User: The target is the bacterial protein uL22, part of the large ribosomal subunit, and the binder is a 73-residue minibinder.

Target sequence: MEEQDIISRAVSKYIRIAPQKCQLVADLIRERYVGEALTILRFSKKKKASSIVEKVLKSAIANAQQKVPNIDVDNLYISTIFVNHGPQMKRFRARAMGRAARIIKRTSHVLISLEERKGRA

Starting binder: HEEEEEEEEEEDRFFLFLMIGQAFAIELGKKGEVDISEILKAENEEEMYKAVSKIVKEHPDEFRKFLAELEQQ

Computed backbone of the complex, before any changes:
């Protein structure tokens, strides 16, 4: 409780992207101020994993602003980002070999928690 | 098809380089080793690529170390 000065969090579950792709993006932005993370993610629209992580981050920022309306976004810090395995989704493709091939699609859950850190002033 | 996959892989490498390069530049900027004003001011992918590439070329050993650390996660 007191050890976690978490202002806000956001979660996206059942993302149809392999956790490994999301994990790299998570590693790049973990333990950064949100401004730095948003800069890293600015031109990521073509890469779906990055776009989804950016959306989760923006949701966490909005949640912080809603909870503390006068909060300085420049002080928001990504204290936690987790990428967990979601359920596998099985898909059928009738392509090669004259029978439906089963394709396993992996999913991800992404969680971001934000803290306030006043180390920039 | 495979042609579409090749285009996605090339674009993925480009945008991955931009993201990794930005993270690298920010880390060097925190250490005071590089000015990241061009990174912060970039308005498009081409400006970002130029800014990131300049920093990477000026600090090649540090960049290789940064990449190795990312791979260990």
């Amino acid at each position: 409780m007191e050890e976690q000065d978490i202002i806000s969090r956001a979660v996206s579950k059942y993302i149809r992207i392999a956790p490994q792709k999301c994990q790299l993006v998570a590693d790049l932005i973990r333990e950064r101020y949100v401004g730095e993370a948003l800069t890293i993610l600015r031109f990521s629209k073509k890469k779906k994993a990055s776009s989804i992580v950016e959306k989760v981050l923006k949701s966490a920022i909005a949640n912080a602003q809603q909870k503390v309306p006068n909060i300085d976004v420049d002080n928001l810090y990504i204290s936690t980002i987790f990428v967990n395995h979601g359920p596998q989704m099985k898909r059928f493709r009738a392509r090669a070999m004259g029978r439906a091939a089963r394709i396993i699609k992996r999913t991800s859950h992404v969680l971001i928690s934000l803290e306030e850190r006043k180390g920039r002033a | 098809h495979e042609e579409e996959e090749e285009e996605e892989e090339e674009e993925d490498r480009f945008f991955l380089f931009l993201m990794i390069g930005q993270a690298f530049a920010i880390e060097l900027g925190k250490k005071g080793e590089v000015d990241i004003s061009e990174i912060l001011k970039a308005e498009n992918e081409e400006e970002m690529y130029k800014a990131v590439s300049k920093i990477v070329k000026e600090h090649p050993d540090e960049f290789r170390k940064f990449l190795a650390e990312l791979e260990q996660q």

What is the site like?

Advisor: It is a largely helical surface where the target's L24, L28, I40 and F43 lie among charged residues such as R32, E36, R42 and K46. The binder's first helix makes most of the starting contacts. All structures and outcomes here are computed, and no binder has been made or tested.

User: Each step mutates the parent sequence, meaning the best design so far. In the binder's first helix, F15 rests against target F43 and K46; in its second, I39 grazes target T39 and R42. Does F15Y/I39V improve predicted recognition?

Advisor: No, predicted recognition worsens, so the parent stays. The variant has no reliable pose, and the two mutations cannot be judged separately.

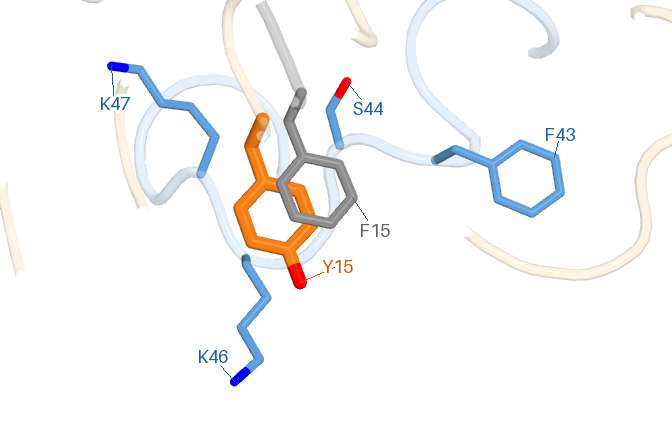
F15Y near target F43, S44, K46 and K47, with the old side chain gray, the new one orange and target residues blue. Each close-up shows one of several predicted models, with close polar atoms joined by dashes; the discussion ignores those that don't recur across predictions.

User: What consequence does F15Y have alone, at that same contact with target F43 and K46?

Advisor: Predicted binding becomes weaker, and the mutation is dropped. Again no dependable pose emerges. Tyrosine adds only a hydroxyl, so this spot may suit a wholly nonpolar ring.

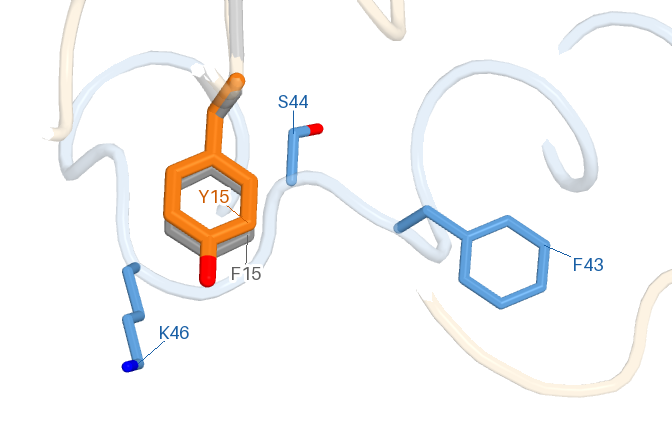
F15Y beside target F43, S44 and K46.

User: Binder E43, in a loop, brushes target R42 and F43, while E45, in the third helix, leans on that same phenylalanine. Is E43F/E45D worth pursuing?

Advisor: No, it is predicted to bind worse, and the starting sequence remains the parent. With no trustworthy pose, the cause is unclear, though the shorter aspartate might reach target F43 less well.

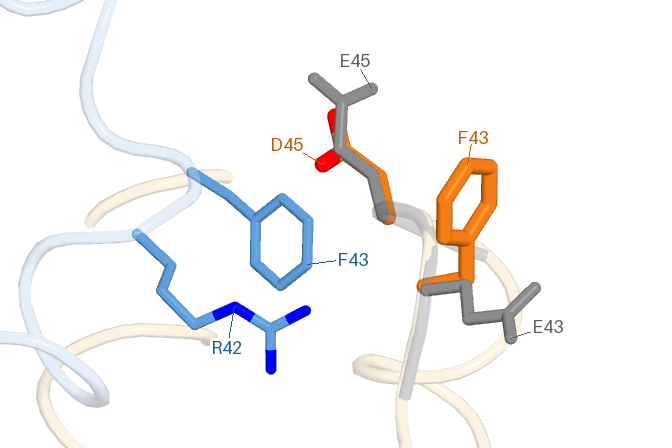
E43F/E45D laid onto the earlier pose, near target R42 and F43.

User: Binder Q22, in the first helix, lies against target I40 and hydrogen-bonds to its backbone; E45 meets target F43. Does Q22V/E45W retain less predicted affinity than the parent?

Advisor: No, it holds more predicted affinity and becomes the parent. V22 gives up the hydrogen bond but sits against target T39 and I40, while W45 rests on target F43. Both plausibly suit these nonpolar surfaces better, though neither can be credited alone.

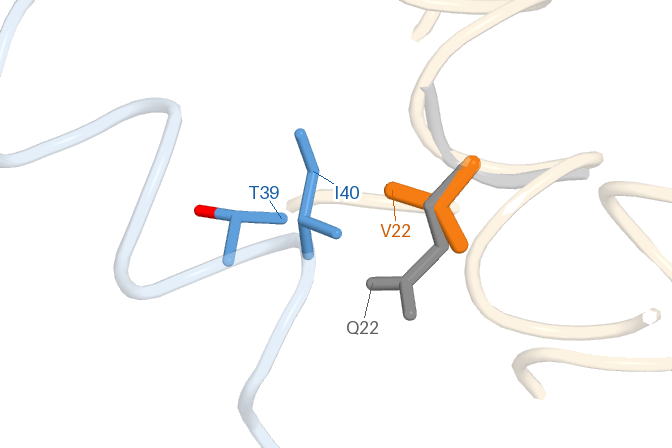
Q22V with target T39 and I40.

User: Binder L40, in the second helix, hydrogen-bonds through its backbone to target R42. Is L40M predicted to bind less well?

Advisor: No, better binding is predicted, and M40 is carried forward. The backbone bond persists, binder D12 gains a salt bridge with target K48, and F15 settles against target K45. The local contact doesn't explain the gain; flexible methionine may let the binder seat differently.

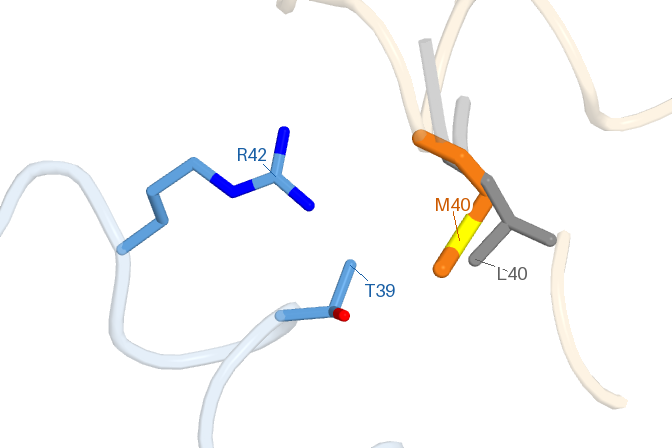
L40M near target T39 and R42.

User: Binder E7, in the N-terminal loop, has no lasting target contact. Characterise the effect of E7Y.

Advisor: Unfavourable: predicted binding suffers, so E7 stays. The tyrosine finds no steady partner either. Binder F15 shifts from target K45 to K46, M19 meets target S44, and D12 loses its salt bridge. Removing an acid may be costly near such a basic surface.

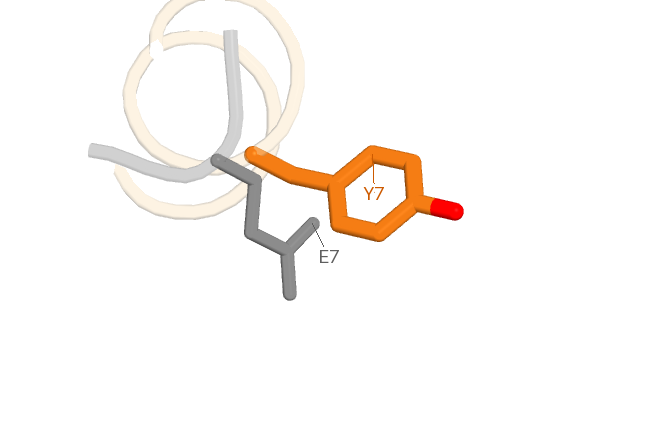
E7Y, with no target residue near enough to be drawn.

User: In the current parent, binder F15 lies against target K45. Does F15Y improve modelled recognition in this setting?

Advisor: No, modelled recognition worsens, and F15 is kept. Y15 lies against target K46 and K47, and M19 reaches target S44 and K47, but binder D12 loses target K48 and A42 leaves target F43. The hydroxyl seems to unsettle the surrounding fit.

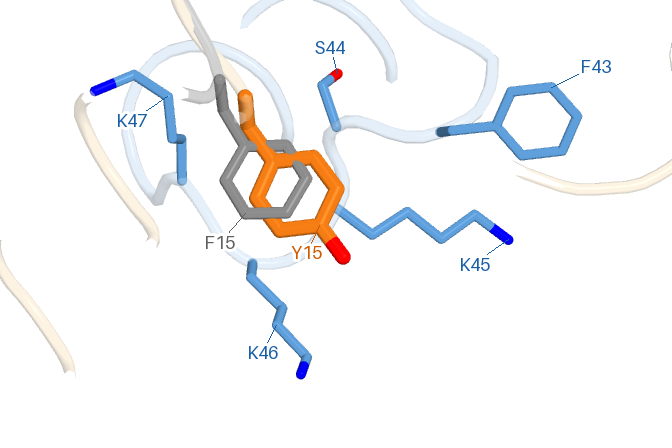
F15Y among target F43, S44, K45, K46 and K47.

User: Binder I39 and loop residue A42 both now hydrogen-bond to target R42 through their backbones, and A42 also touches target F43. What consequence does I39Q/A42T have?

Advisor: Predicted binding becomes much weaker, leaving the parent unchanged. Q39 has no steady contact, T42 keeps only the backbone bond, and D12 switches from target K48 to K47. Either polar replacement could disturb the backbone arrangement that holds the arginine.

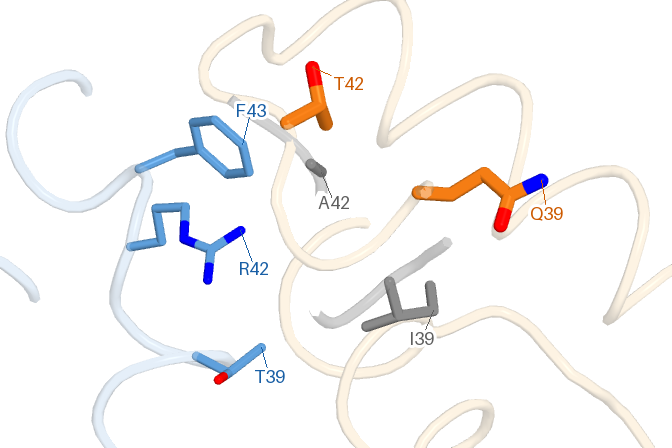
I39Q/A42T around target T39, R42 and F43.

User: Binder M19, in the first helix, contacts target I40 and S50, and the terminal Q73 just reaches target D27. Is M19P/Q73L worth pursuing?

Advisor: No, it is predicted to bind far worse and is discarded. The pose moves, P19 only skims target L28 and I40, and L73 has no steady partner. Proline is the likelier culprit, since it disrupts helices and lacks methionine's reach, but the pair isn't separated.

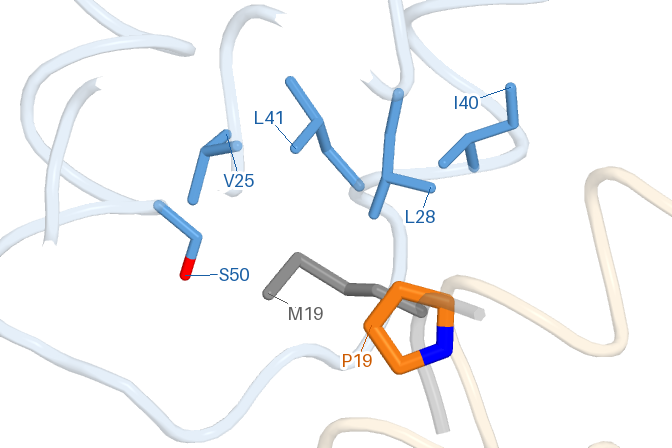
M19P near target V25, L28, I40, L41 and S50.

User: Binder I20, also in the first helix, sits on target L28, and M40 makes its backbone bond to target R42. Does I20P/M40L retain less predicted affinity?

Advisor: Yes, it retains far less predicted affinity, so the parent stands. Both contacts survive, but the pose shifts: binder F15 trades target K45 for V25 and A49, E11 pairs with target K21, and D12 loses its salt bridge. Proline probably distorts the helix, while M40L undoes an earlier gain.

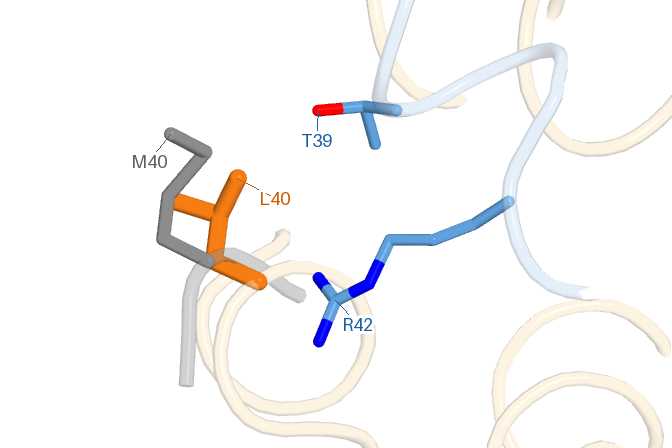
M40L beside target T39 and R42.

User: In the binder's loops, E8 forms a salt bridge with target K48 and N44 lightly touches target F43. Is E8Y/N44T expected to bind less well?

Advisor: No, better binding is expected, and this becomes the parent. In a shifted pose, Y8 nestles against target I17, K47, K48 and I52, while T44 still only grazes target F43. Burying a ring among isoleucines and lysine stems probably outweighs the salt bridge, although T44 may contribute.

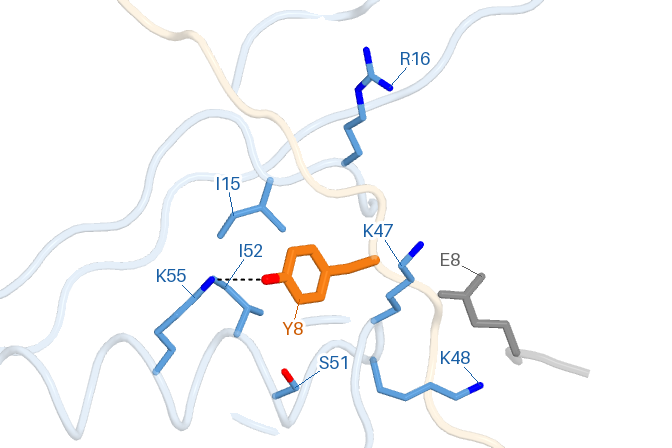
E8Y, with the old binder laid onto the new pose, near target I15, R16, K47, K48 and I52.

User: Binder L16, in the first helix, rests on target L24. Characterise the effect of L16Q.

Advisor: Favourable: predicted binding improves, and Q16 joins the parent. It still rests on target L24, while binder E4 gains a salt bridge with target R93, E7 meets target K105, and M19 reaches target V25. The local contact doesn't explain this; the benefit may lie in how the neighbouring loop and helix settle.

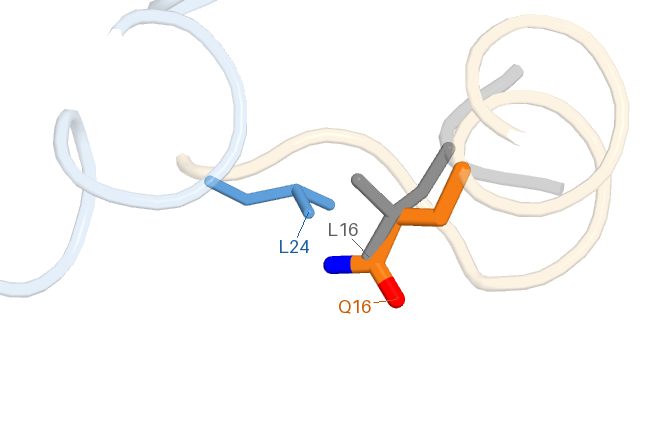
L16Q beside target L24.

User: Binder E5, in the N-terminal loop, lies along target R16 and forms salt bridges with it and target R91. Does E5L improve predicted recognition?

Advisor: No, predicted recognition is about the same, so E5 stays. L5 lies along target R16 without the salt bridges, and contacts with target R93, K105 and D27 lapse elsewhere. Nonpolar contact with the arginine's stem may compensate, or these charge pairs may be worth little.

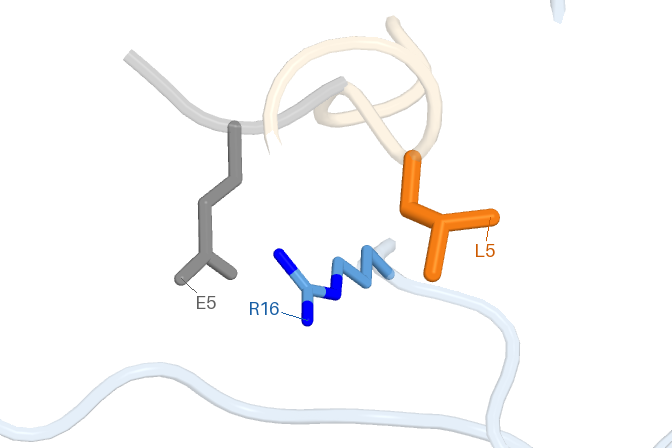
E5L, with the old binder laid onto the new pose, beside target R16.

User: Binder M40 contacts the target through its backbone bond to R42. What consequence does M40W have?

Advisor: Predicted binding becomes much weaker, and M40 is retained. W40 keeps the bond and adds contact with target E36 and T39, but the pose shifts and the N-terminal loop loses contacts with target I15, R93 and K105. The bulky ring probably pushes the binder out of place.

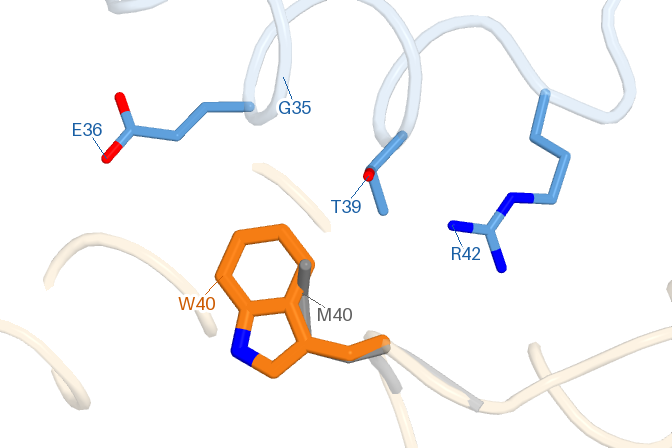
M40W near target G35, E36, T39 and R42.

User: Binder E27, in the first helix, forms a salt bridge with target R32. Is E27Q worth pursuing?

Advisor: No, it is predicted to bind far worse and is set aside. Q27 has no steady contact, binder M19 loses target V25, and I20 loses target L24. Glutamine is similar in size but neutral, so the charge likely anchors this end of the helix.

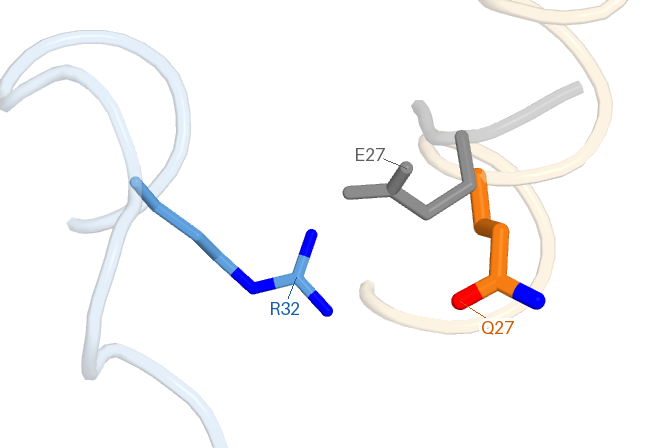
E27Q facing target R32.

User: Binder Y8 now sits against target I15, I17, K47 and I52, and pairs backbone to backbone with target R16. Does Y8D retain less predicted affinity?

Advisor: Yes, it retains less predicted affinity, so Y8 stays. D8 finds no steady partner, and the pose shifts. Binder E11 and D12 gain salt bridges with target K45 and K48, but E4 and E7 lose theirs. This supports the idea that the patch prefers a ring to an acid.

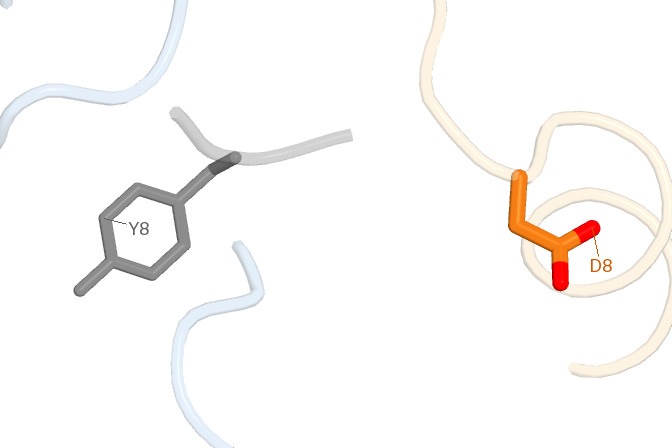
Y8D, with the old binder laid onto the new pose and no target residue near enough to be drawn.

User: Binder I20 now touches both target L24 and L28. Is I20W predicted to bind less well?

Advisor: Yes, much weaker binding is predicted, and I20 remains. W20 touches only target L28, the pose moves, and binder Y8 loses target I15 and its backbone bond to R16. Tryptophan seems too large to fit against both leucines.

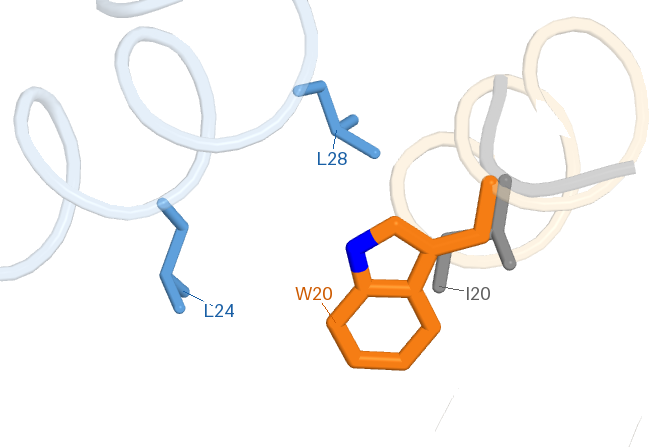
I20W beside target L24 and L28.

User: Binder F15 lies against target F43 and K45, and M40 has its backbone bond to target R42. Characterise the effect of F15A/M40Y.

Advisor: Strongly unfavourable: predicted binding suffers greatly, and the parent is kept. In a shifted pose, A15 meets target S44 and K47, Y40 touches target T39 but loses the backbone bond, and the salt bridges to target R93 and K105 disappear. Lost ring contact at 15 and added bulk at 40 may both be responsible.

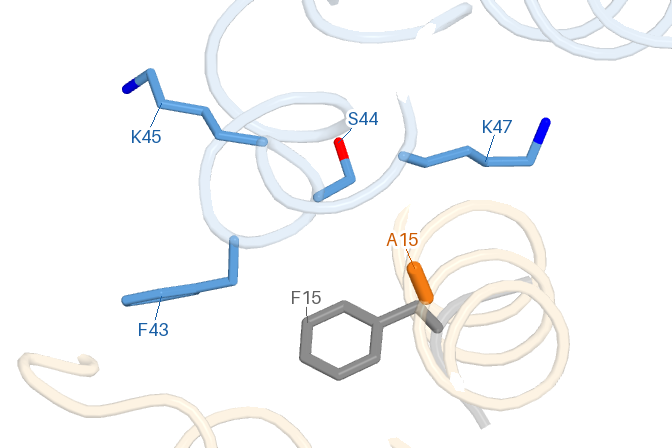
F15A near target F43, S44, K45 and K47.

User: Which design is best overall?

Advisor: The one carrying E8Y/L16Q/Q22V/L40M/N44T/E45W. It is predicted to bind far better than the start, with a confidently modelled interface.

Final binder: HEEEEEEYEEEDRFFQFLMIGVAFAIELGKKGEVDISEIMKAETWEEMYKAVSKIVKEHPDEFRKFLAELEQQ

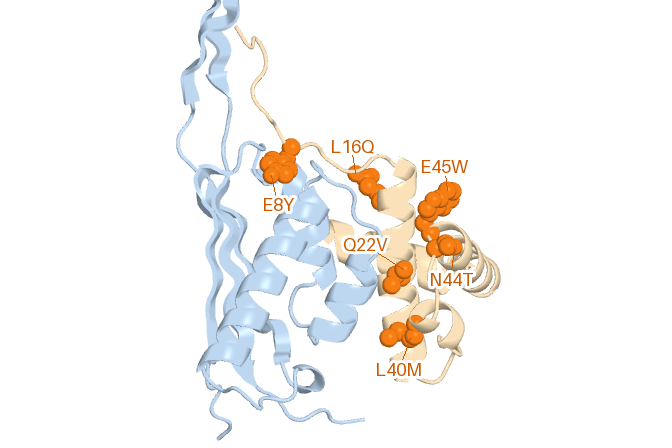
The final complex, with the target pale blue, the binder pale orange and side chains that differ from the start as orange spheres.

User: What does this target want from a binder?

Advisor: The predictions favour an unbroken first helix laying M19, I20 and V22 across the target's L24, V25, L28 and I40, with glutamine at binder position 16 and an acid at 27 for target R32. They favour F15 and W45 against target F43, though W45 and V22 are only assessed together. Binder I39, M40 and A42 hold target R42 through their backbones, with methionine the best residue tried at 40.

In the N-terminal loop, the predictions favour Y8 against the target's isoleucine patch, with acids facing the nearby basic residues, although the charge at 5 appears dispensable. They disfavour tyrosine at binder positions 7 and 15, aspartate at 8, tryptophan at 20 or 40, and neutralising E27. Variants with proline in the first helix, or with polar residues at both 39 and 42, also fare poorly.